The target is an Apple domain-containing protein from the fungus Fusarium oxysporum, or possibly one domain of it. Its binding site combines an exposed stretch of helix with neighboring loops and strands, mixing hydrophobic and charged side chains.

Target sequence: MTCAEEKEACLERETVLKAELASSKDQLAASQAECDSSRADSALLKDILQSNCTSQHTKYGMVAGTRYRFWCGRFHEPAGQRESHSTATMEACVKLCTSKPWCTMVLHGIFRETCQLYDRKVKIEATPPQSSVLWNSAVNDQA

Starting binder, an 89-residue miniprotein: QSDAEAEALEDRLIELLAQILDDNPKVPPEAMSTLKNILERLYRFYDRRAARASDDGDSDSDADSDAAARIVRRFRRILEVLERMRRRQ

The two are predicted to dock like this:
């Protein structure tokens, strides 16, 4: 085998490796885009199921002069439900709670637009142990 | 009775969605088929209600009709997202 033949074989191998590298880079970019799209779809799905609650998750908000802490897809164990209403939004459900001096916690289900009002006392800083994408919750700071 | 059947279908739909979201949202093909079947049955249920209200020349409560429409739109949006996720798998 001559030196010229070895050089030509090396250049051909380099061409093949460059093509393989370009293909691998394209595959990596496609995989990353697919992963980003999957994350965006998951976030959109959660937002649909929880009706805009995800931006308020674990945060505090004021409703008609009363401070609430919000959880999305989580709730403290529901007991002592005193009223059940139909409200299209979590905000409407929390407003109902604010209008009632006994109300300390709500659960809102977006699919049935169910608003459940409770007089249960819970620590506002406690993280709810139960989870369900169906239910969002809010606890007021009366204690 | 038929309201109870729709409620049971909604409960089943919501359980499946929760499982998908909890399990790092990959959509098994059998789950997608089940979701489509449930959604089609719910569409027929609400479509029959709308047809009856039209025949009577009287809408049911405006609030009930609006709620039904919102529910169907949410299901449609959710199904569209899930189908997109499934096609990527």
């Amino acid at each position: 085998m001559t030196c010229a033949e070895e050089k030509e074989a090396c250049l051909e191998r380099e061409t093949v490796l460059k093509a393989e590298l370009a293909s691998s880079k394209d595959q990596l970019a496609a995989s990353q885009a697919e992963c980003d799209s999957s994350r965006a779809d998951s976030a959109l799905l959660k937002d649909i199921l929880q009706s805009n609650c995800t931006s308020q998750h674990t945060k505090y908000g004021m409703v008609a002069g009363t401070r609430y802490r919000f959880w999305c897809g989580r709730f403290h164990e529901p007991a002592g439900q005193r009223e059940s209403h139909s409200t299209a939004t979590m905000e409407a459900c929390v407003k109902l709670c604010t209008s009632k001096p006994w109300c300390t916690m709500v659960l809102h289900g977006i699919f049935r637009e169910t608003c459940q009002l409770y007089d249960r006392k819970v620590k506002i800083e406690a993280t709810p142990p139960q989870s369900s994408v169906l239910w969002n919750s809010a606890v007021n700071d009366q204690a | 009775q038929s309201d109870a059947e729709a409620e049971a279908l909604e409960d089943r739909l919501i359980e499946l969605l929760a499982q998908i979201l909890d399990d790092n949202p990959k959509v098994p093909p059998e789950a997608m088929s089940t979701l489509k079947n449930i959604l089609e049955r719910l569409y027929r249920f609400y479509d029959r209600r709308a047809a009856r209200a039209s025949d009577d020349g009287d809408s049911d409560s405006d609030a009930d009709s609006d709620a039904a429409a919102r529910i169907v739109r949410r299901f449609r949006r959710i199904l569209e997202v899930l189908e997109r996720m499934r096609r990527r798998q």

At the start, binder helix 3 lies along the target's helix, from S37 and D41 to L45, I48 and L49, and reaches the loop running from I110 toward E113. Binder helix 1 meets the target's L49, R112, V133 and L134. All structures and outcomes here come from computation, not experiment. Each round makes substitutions in the parent sequence, the best binder design up to that point.

## Round 1: E10I

E10, on binder helix 1, forms a salt bridge with the target's R112. With isoleucine there, neither variant nor parent is predicted to be the better binder, so the parent stays. I10 packs against R112, and that nonpolar contact may offset the lost charge pair.

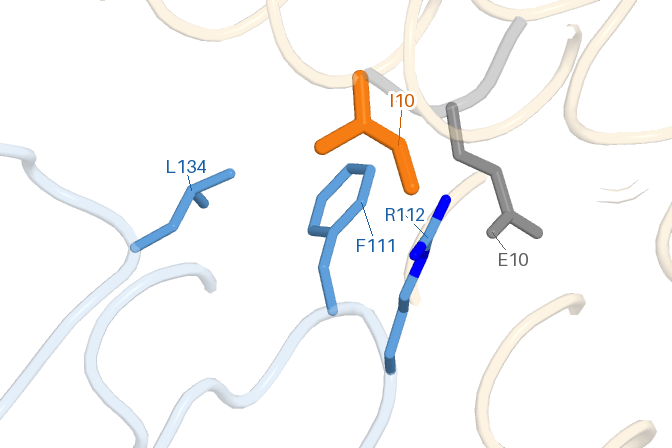
E10I near target F111, R112 and L134, with the old side chain gray, the new one orange and target residues blue. Throughout, dashed lines are the polar contacts of just the one model drawn; the description keeps to bonds found in a majority of the models.

## Round 2: I14G/A18Q/A67R

On helix 1, I14 packs against target L134 and A18 grazes V133, while A67 on helix 3 just reaches target E113. The variant is predicted to bind far more tightly and becomes the parent sequence.

G14 only brushes the target's V133 and L134, but Q18 packs on V133 and hydrogen-bonds to its backbone, and R67 lies against E113. On helix 2, the binder's L42 and Y46 gain contacts with target F111 and R112. Removing bulk at 14 may let the binder settle closer while the longer side chains reach polar partners, though no single substitution can take the credit.

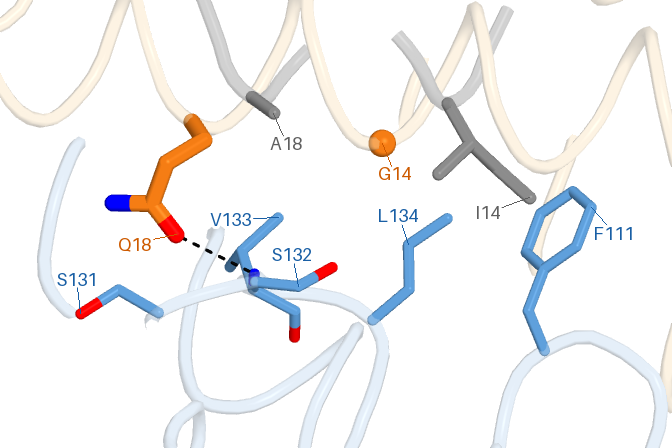
I14G and A18Q beside target F111 and S131 to L134.

## Round 3: R77H/I78E/R88E

All three sit on helix 3. R77 rests on target I48, I78 contacts L45, I48, L49 and F111, and R88 touches S37 and pairs with D41. Predicted affinity is far lower, and the parent is kept.

The variant has no reliable bound model. Plausibly, E78 puts a charge on a hydrophobic patch and E88 repels the target's D41, but their effects cannot be separated.

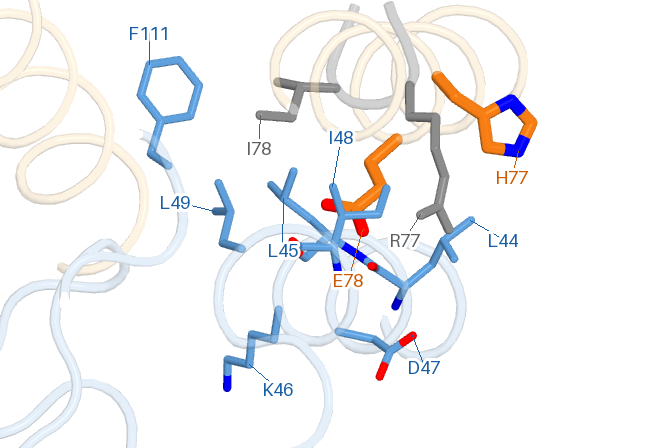
I78E and R77H laid onto the earlier design's pose, near target L44 to L49 and F111.

## Round 4: P25Y

P25, in the loop after helix 1, touches the target's S38 and S42. Of the two sequences, the variant is the better predicted binder, and it takes over as parent.

Y25 packs against target S42 and L45, while the binder's L21 shifts from L45 to L49. The aromatic ring probably covers hydrophobic surface that proline could not reach.

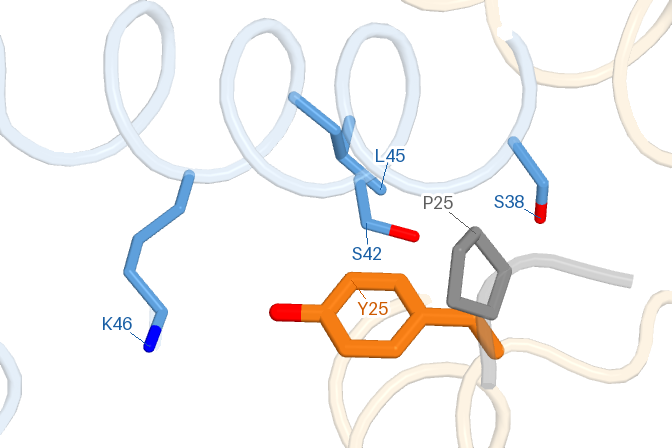
P25Y beside target S38, S42, L45 and K46.

## Round 5: E10K/R74E/M85F

E10 now touches target F111 and W135 besides pairing with R112. On helix 3, R74 packs on target I110, hydrogen-bonds to its backbone and pairs with E113, and M85 rests on D41. This combination is expected to bind far more loosely and is dropped.

K10 still touches the target's R112, E74 only grazes I48, and F85 spreads over S38, D41 and S42. The charge reversals likely outweigh anything the ring adds, since each removes a salt bridge.

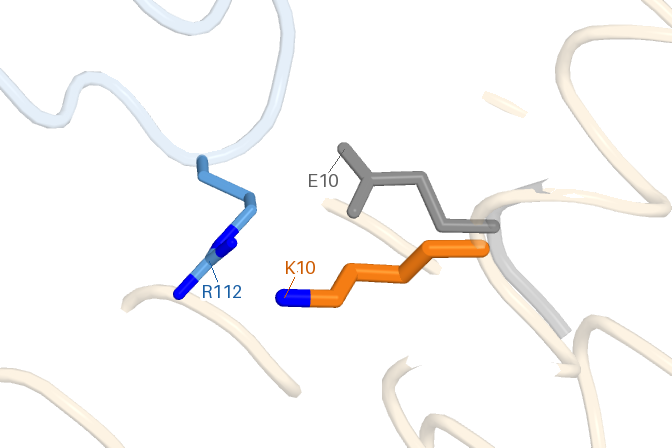
E10K near target R112, with the old binder laid onto the new pose.

## Round 6: S65A

S65, on helix 3, has no lasting contact with the target. Computed affinity with alanine is similar, so the parent stands. A65 makes no steady contact either, as suits a position outside the interface.

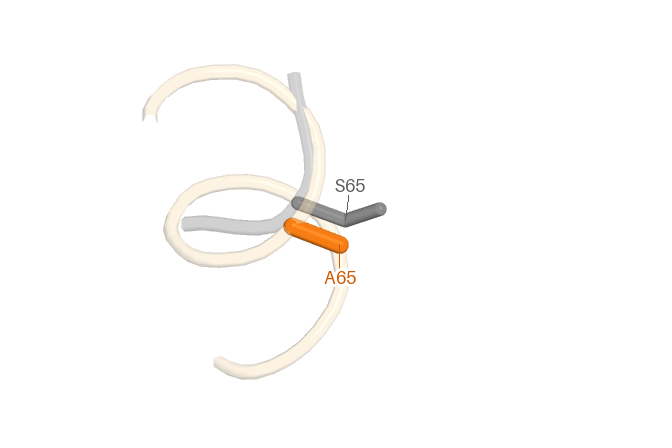
S65A, with no target residue close enough to draw.

## Round 7: I71V/I78Q/V81A

Along helix 3, I71 packs on target R112 and E113, I78 on L45 and I48, and V81 on D41 and L44. The parent is by far the better predicted binder and is retained.

No convincing complex emerges for the variant. Shrinking two hydrophobic side chains and making another polar probably strips too much packing from this helix.

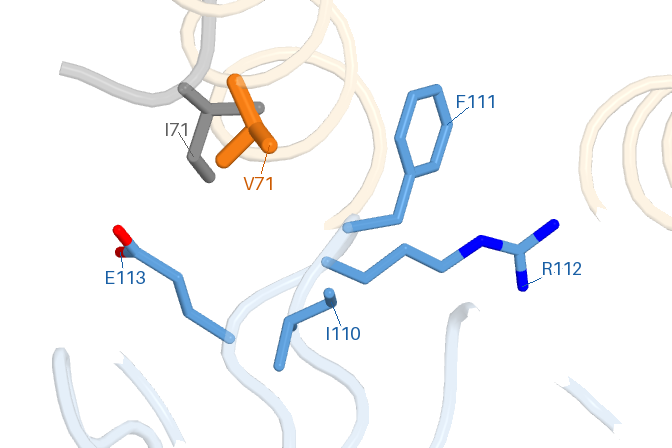
I71V near target I110, F111, R112 and E113.

## Round 8: A6D/R88H

A6, early in helix 1, skims target F111 and R112. R88 touches target E34 and S37 and forms a salt bridge with D41. The variant is predicted to be indistinguishable from the parent, which stays.

D6 packs against the target's R112, while H88 only brushes S37. Either the salt bridge at this edge is dispensable or the new contact compensates for it.

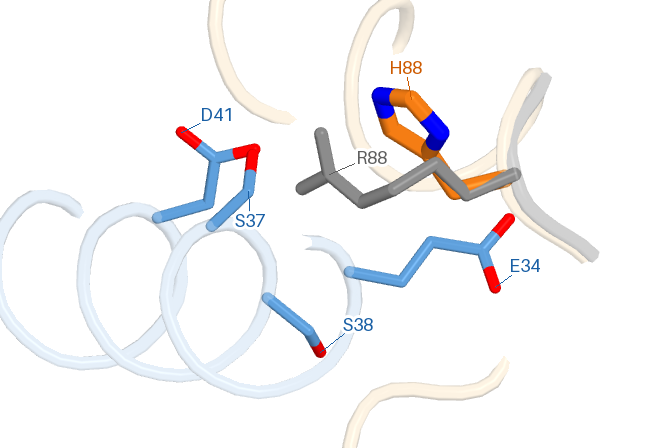
R88H beside target E34, S37, S38 and D41.

## Round 9: L21I/Y25F/V81A

L21 on helix 1 contacts target L49, Y25 covers S42 and L45, and V81 sits on D41 and L44. Modelled affinity is lower, so the parent is unchanged.

I21 moves to the target's V133, F25 keeps the tyrosine's contacts and adds K46, and A81 hardly reaches D41. Lost packing at 81 is a plausible cause, although the missing tyrosine hydroxyl or the shift at 21 could contribute.

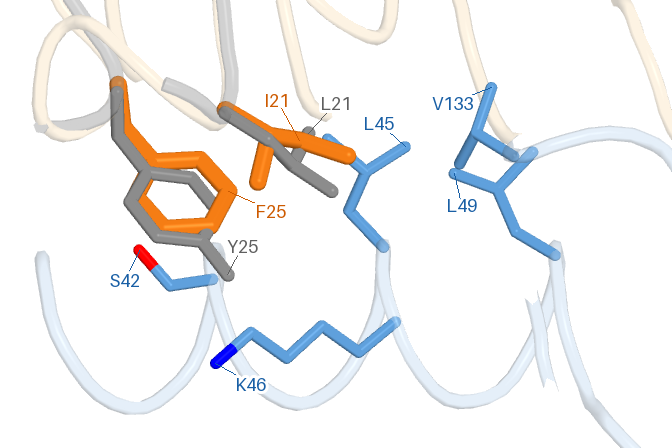
Y25F and L21I among target S42, L45, K46, L49 and V133.

## Round 10: L21M

Here L21, which packs on target L49, changes alone. Neither sequence has a predicted edge, and leucine stays. M21 reaches both L49 and V133 on the target, suggesting that this spot accepts different hydrophobic shapes without rewarding extra reach.

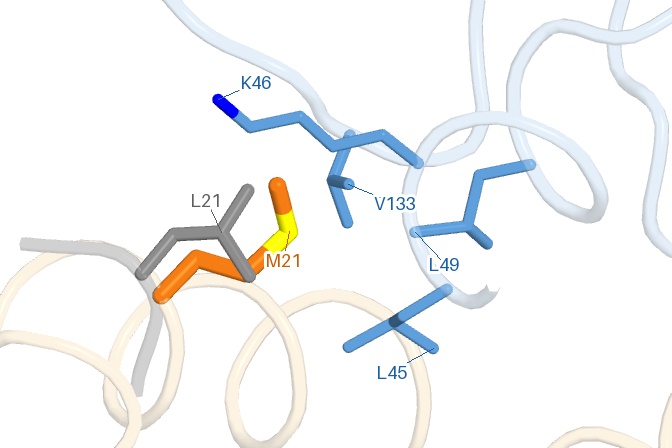
L21M near target L45, K46, L49 and V133.

## Round 11: L21I/F75D

L21 contacts target L49, and F75 on helix 3 packs against target I110, F111 and L134. The pair is expected to bind about as tightly as the parent and is not carried forward.

I21 again turns to the target's V133, and D75 scarcely meets F111. The binder's E10 and R74 lose their salt bridges, though R74 gains packing on target I48 and F111. The contacts do not explain why so much loss is tolerated.

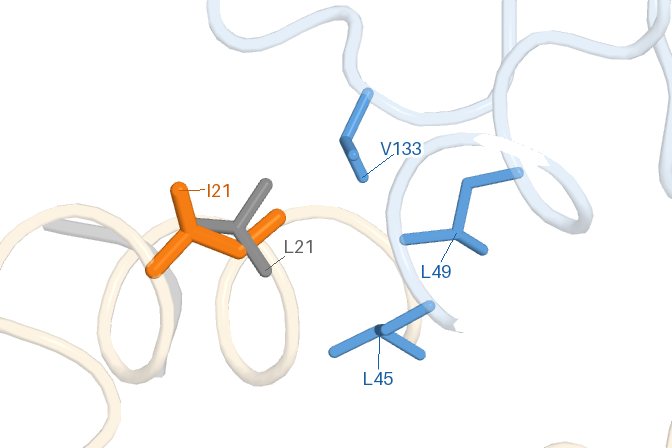
L21I near target L45, L49 and V133.

## Round 12: Y25S/R67N/R70W

Y25 lies on target S42 and L45. R67 hydrogen-bonds to target S86 and the R112 backbone and packs on E113, with which its helix 3 neighbor R70 forms a salt bridge. Predicted affinity falls far below that of the parent, which is kept.

S25 hydrogen-bonds to the target's S42, N67 loses steady contact, and W70 packs on F111. The binder's R74 also loses its bond to the I110 backbone. Giving up both the ring at 25 and the arginines around E113 probably costs more than the new contacts return.

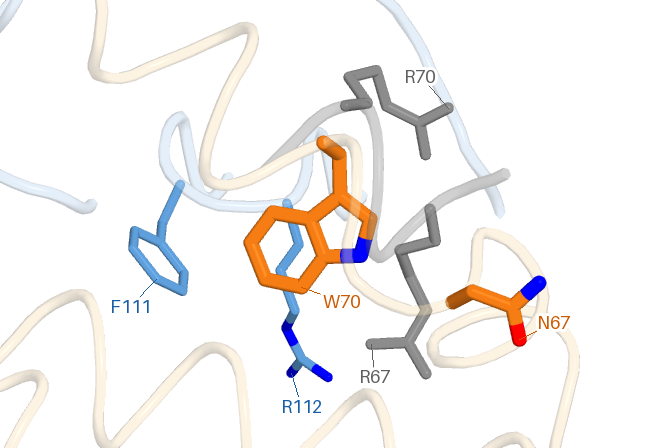
R70W and R67N near target F111 and R112, with the old binder laid onto the new pose.

## Round 13: R74N/L82F

R74 links the target's I110 backbone and E113, while L82, further along helix 3, grazes L45. Of the two sequences, the parent is by far the stronger predicted binder and remains in place.

N74 has no stable target contact, F82 still only grazes L45, and the binder's E10, L13 and L42 lose packing. Asparagine seems too short for arginine's job and lacks its charge, though F82 may share the blame.

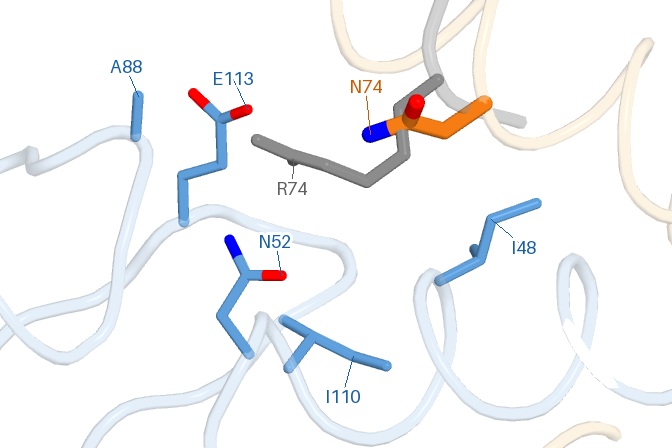
R74N near target I48, N52, A88, I110 and E113.

## Round 14: R74K

R74, with its hold on target I110 and E113, now changes alone. Lysine is predicted to bind more loosely, so arginine stays.

K74 keeps the backbone hydrogen bond and the salt bridge, but packs on target F111 instead of I110, and the binder's R67 loses its bond to target S86. Charge alone appears insufficient: arginine's broad, flat guanidinium group may fit this site better.

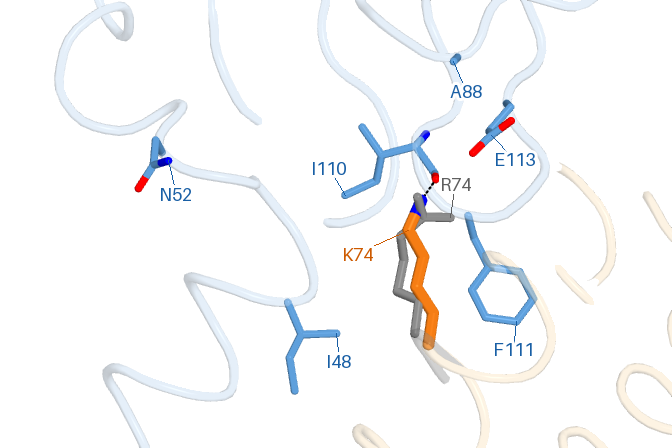
R74K near target A88, I110, F111 and E113.

## Round 15: E7K/G14K

On helix 1, E7 just reaches target R112, and G14 skims S132, V133 and L134. The variant's computed affinity is lower, and it is set aside.

K7 has no steady contact. K14 packs on target L134, but the binder's L13 loses that contact, and the binder's R49 ends up near the like-charged target R112. Bulk at 14 may disturb the close fit, and added positive charge may suit this region poorly.

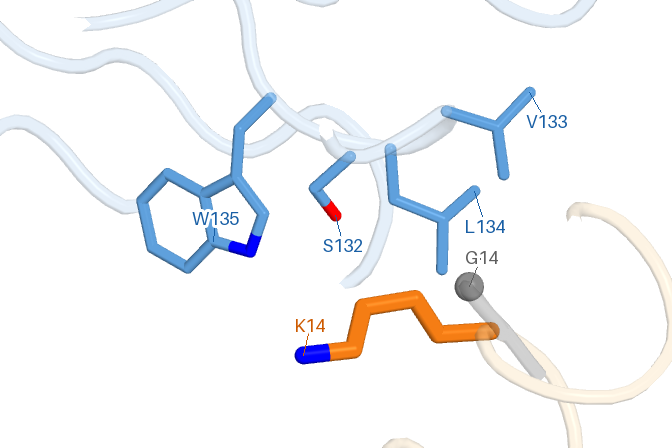
G14K beside target S132, V133, L134 and W135.

## Round 16: I78D

I78 packs against the target's L45 and I48. Against the aspartate variant, the parent is by far the better predicted binder and is retained.

As with glutamate and glutamine here, no trustworthy complex forms in the model, and this time the substitution is isolated. Burying a polar group against these nonpolar side chains likely costs hydration with nothing in return.

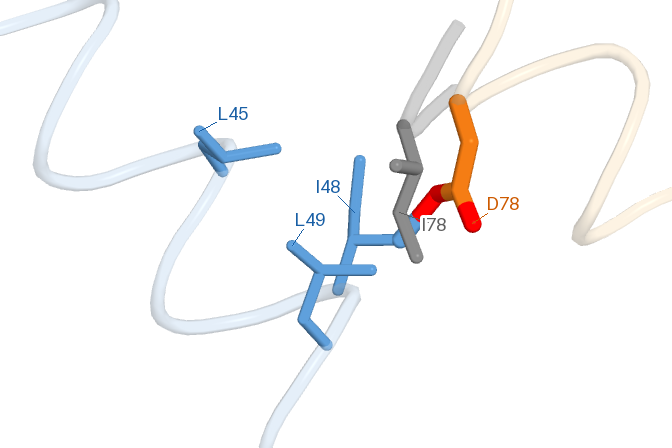
I78D near target L45, I48 and L49.

## Round 17: L13F/S33E

L13 on helix 1 packs on target F111 and L134, while S33 on helix 2 makes no steady contact. The variant is expected to bind more tightly and becomes the parent sequence.

F13 keeps the same partners, and E33 stays off the target. Elsewhere, Q18 gains a hydrogen bond to the target's S132 backbone and R74 one to the A88 backbone, while M85 reaches S42 and L21 leaves L49. The larger ring may fill its space better, though an indirect effect of E33 cannot be excluded.

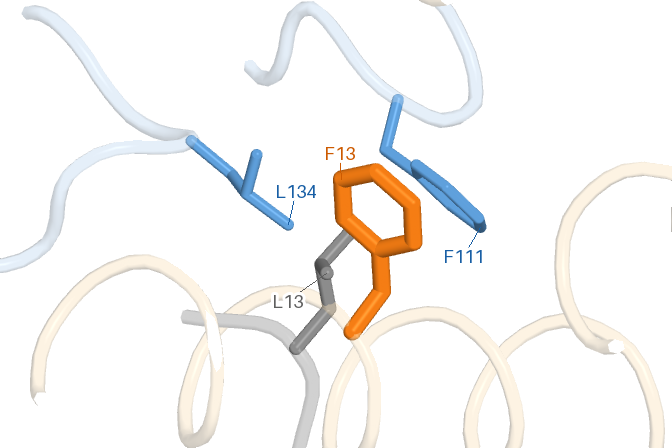
L13F beside target F111 and L134.

## Round 18: L17I/L39F/Y46W

L17 on helix 1 packs on target V133. On helix 2, L39 contacts target F111 and Y46 brushes R112. Predicted affinity is similar, so the parent stays.

I17 adds a contact with target L49, but neither F39 nor W46 holds onto the target, and Q18 loses its bond to the S132 backbone. Gains and losses seem to cancel.

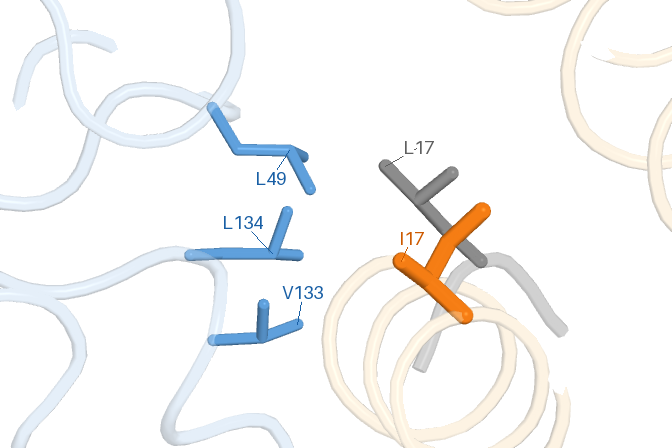
L17I near target L49, V133 and L134.

## What this target wants

The best design is the round 17 variant, carrying L13F/I14G/A18Q/P25Y/S33E/A67R. It is predicted to bind far better than the start, with a confidently modelled interface.

Final sequence: QSDAEAEALEDRFGELLQQILDDNYKVPPEAMETLKNILERLYRFYDRRAARASDDGDSDSDADSDRAARIVRRFRRILEVLERMRRRQ

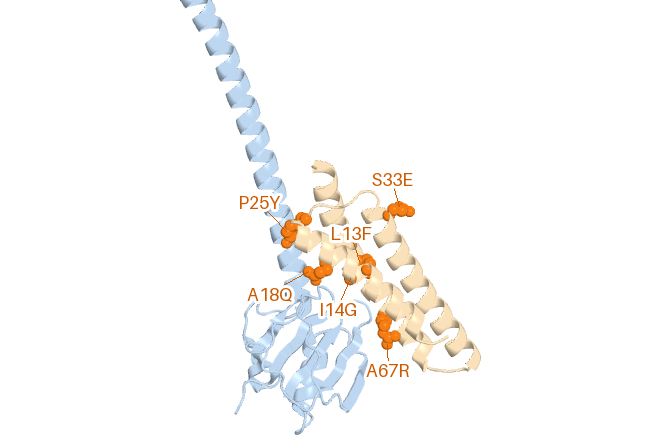
The final complex, target pale blue and binder pale orange, with side chains that differ from the start as orange spheres.

Along the target's helix, the predictions favor hydrophobic cover: binder I78 on target L45 and I48, an aromatic ring at 25 over S42 and L45, and probably valine's bulk at 81. Around the target's E113, they favor arginines at binder positions 67, 70 and especially 74, where even lysine falls short.

At the target's F111 and its S131 to L134 loop, the favored binder has phenylalanine at 13, glycine at 14 and a glutamine at 18 that bonds to the backbone, although each arrived alongside other substitutions. Binder positions 10, 21 and 65 tolerate some change, as apparently do 75 and 88.

The models argue against polar or acidic residues at 78 and against short or acidic ones at 74. More tentatively, they disfavor bulk at 14 and extra positive charge near the target's R112.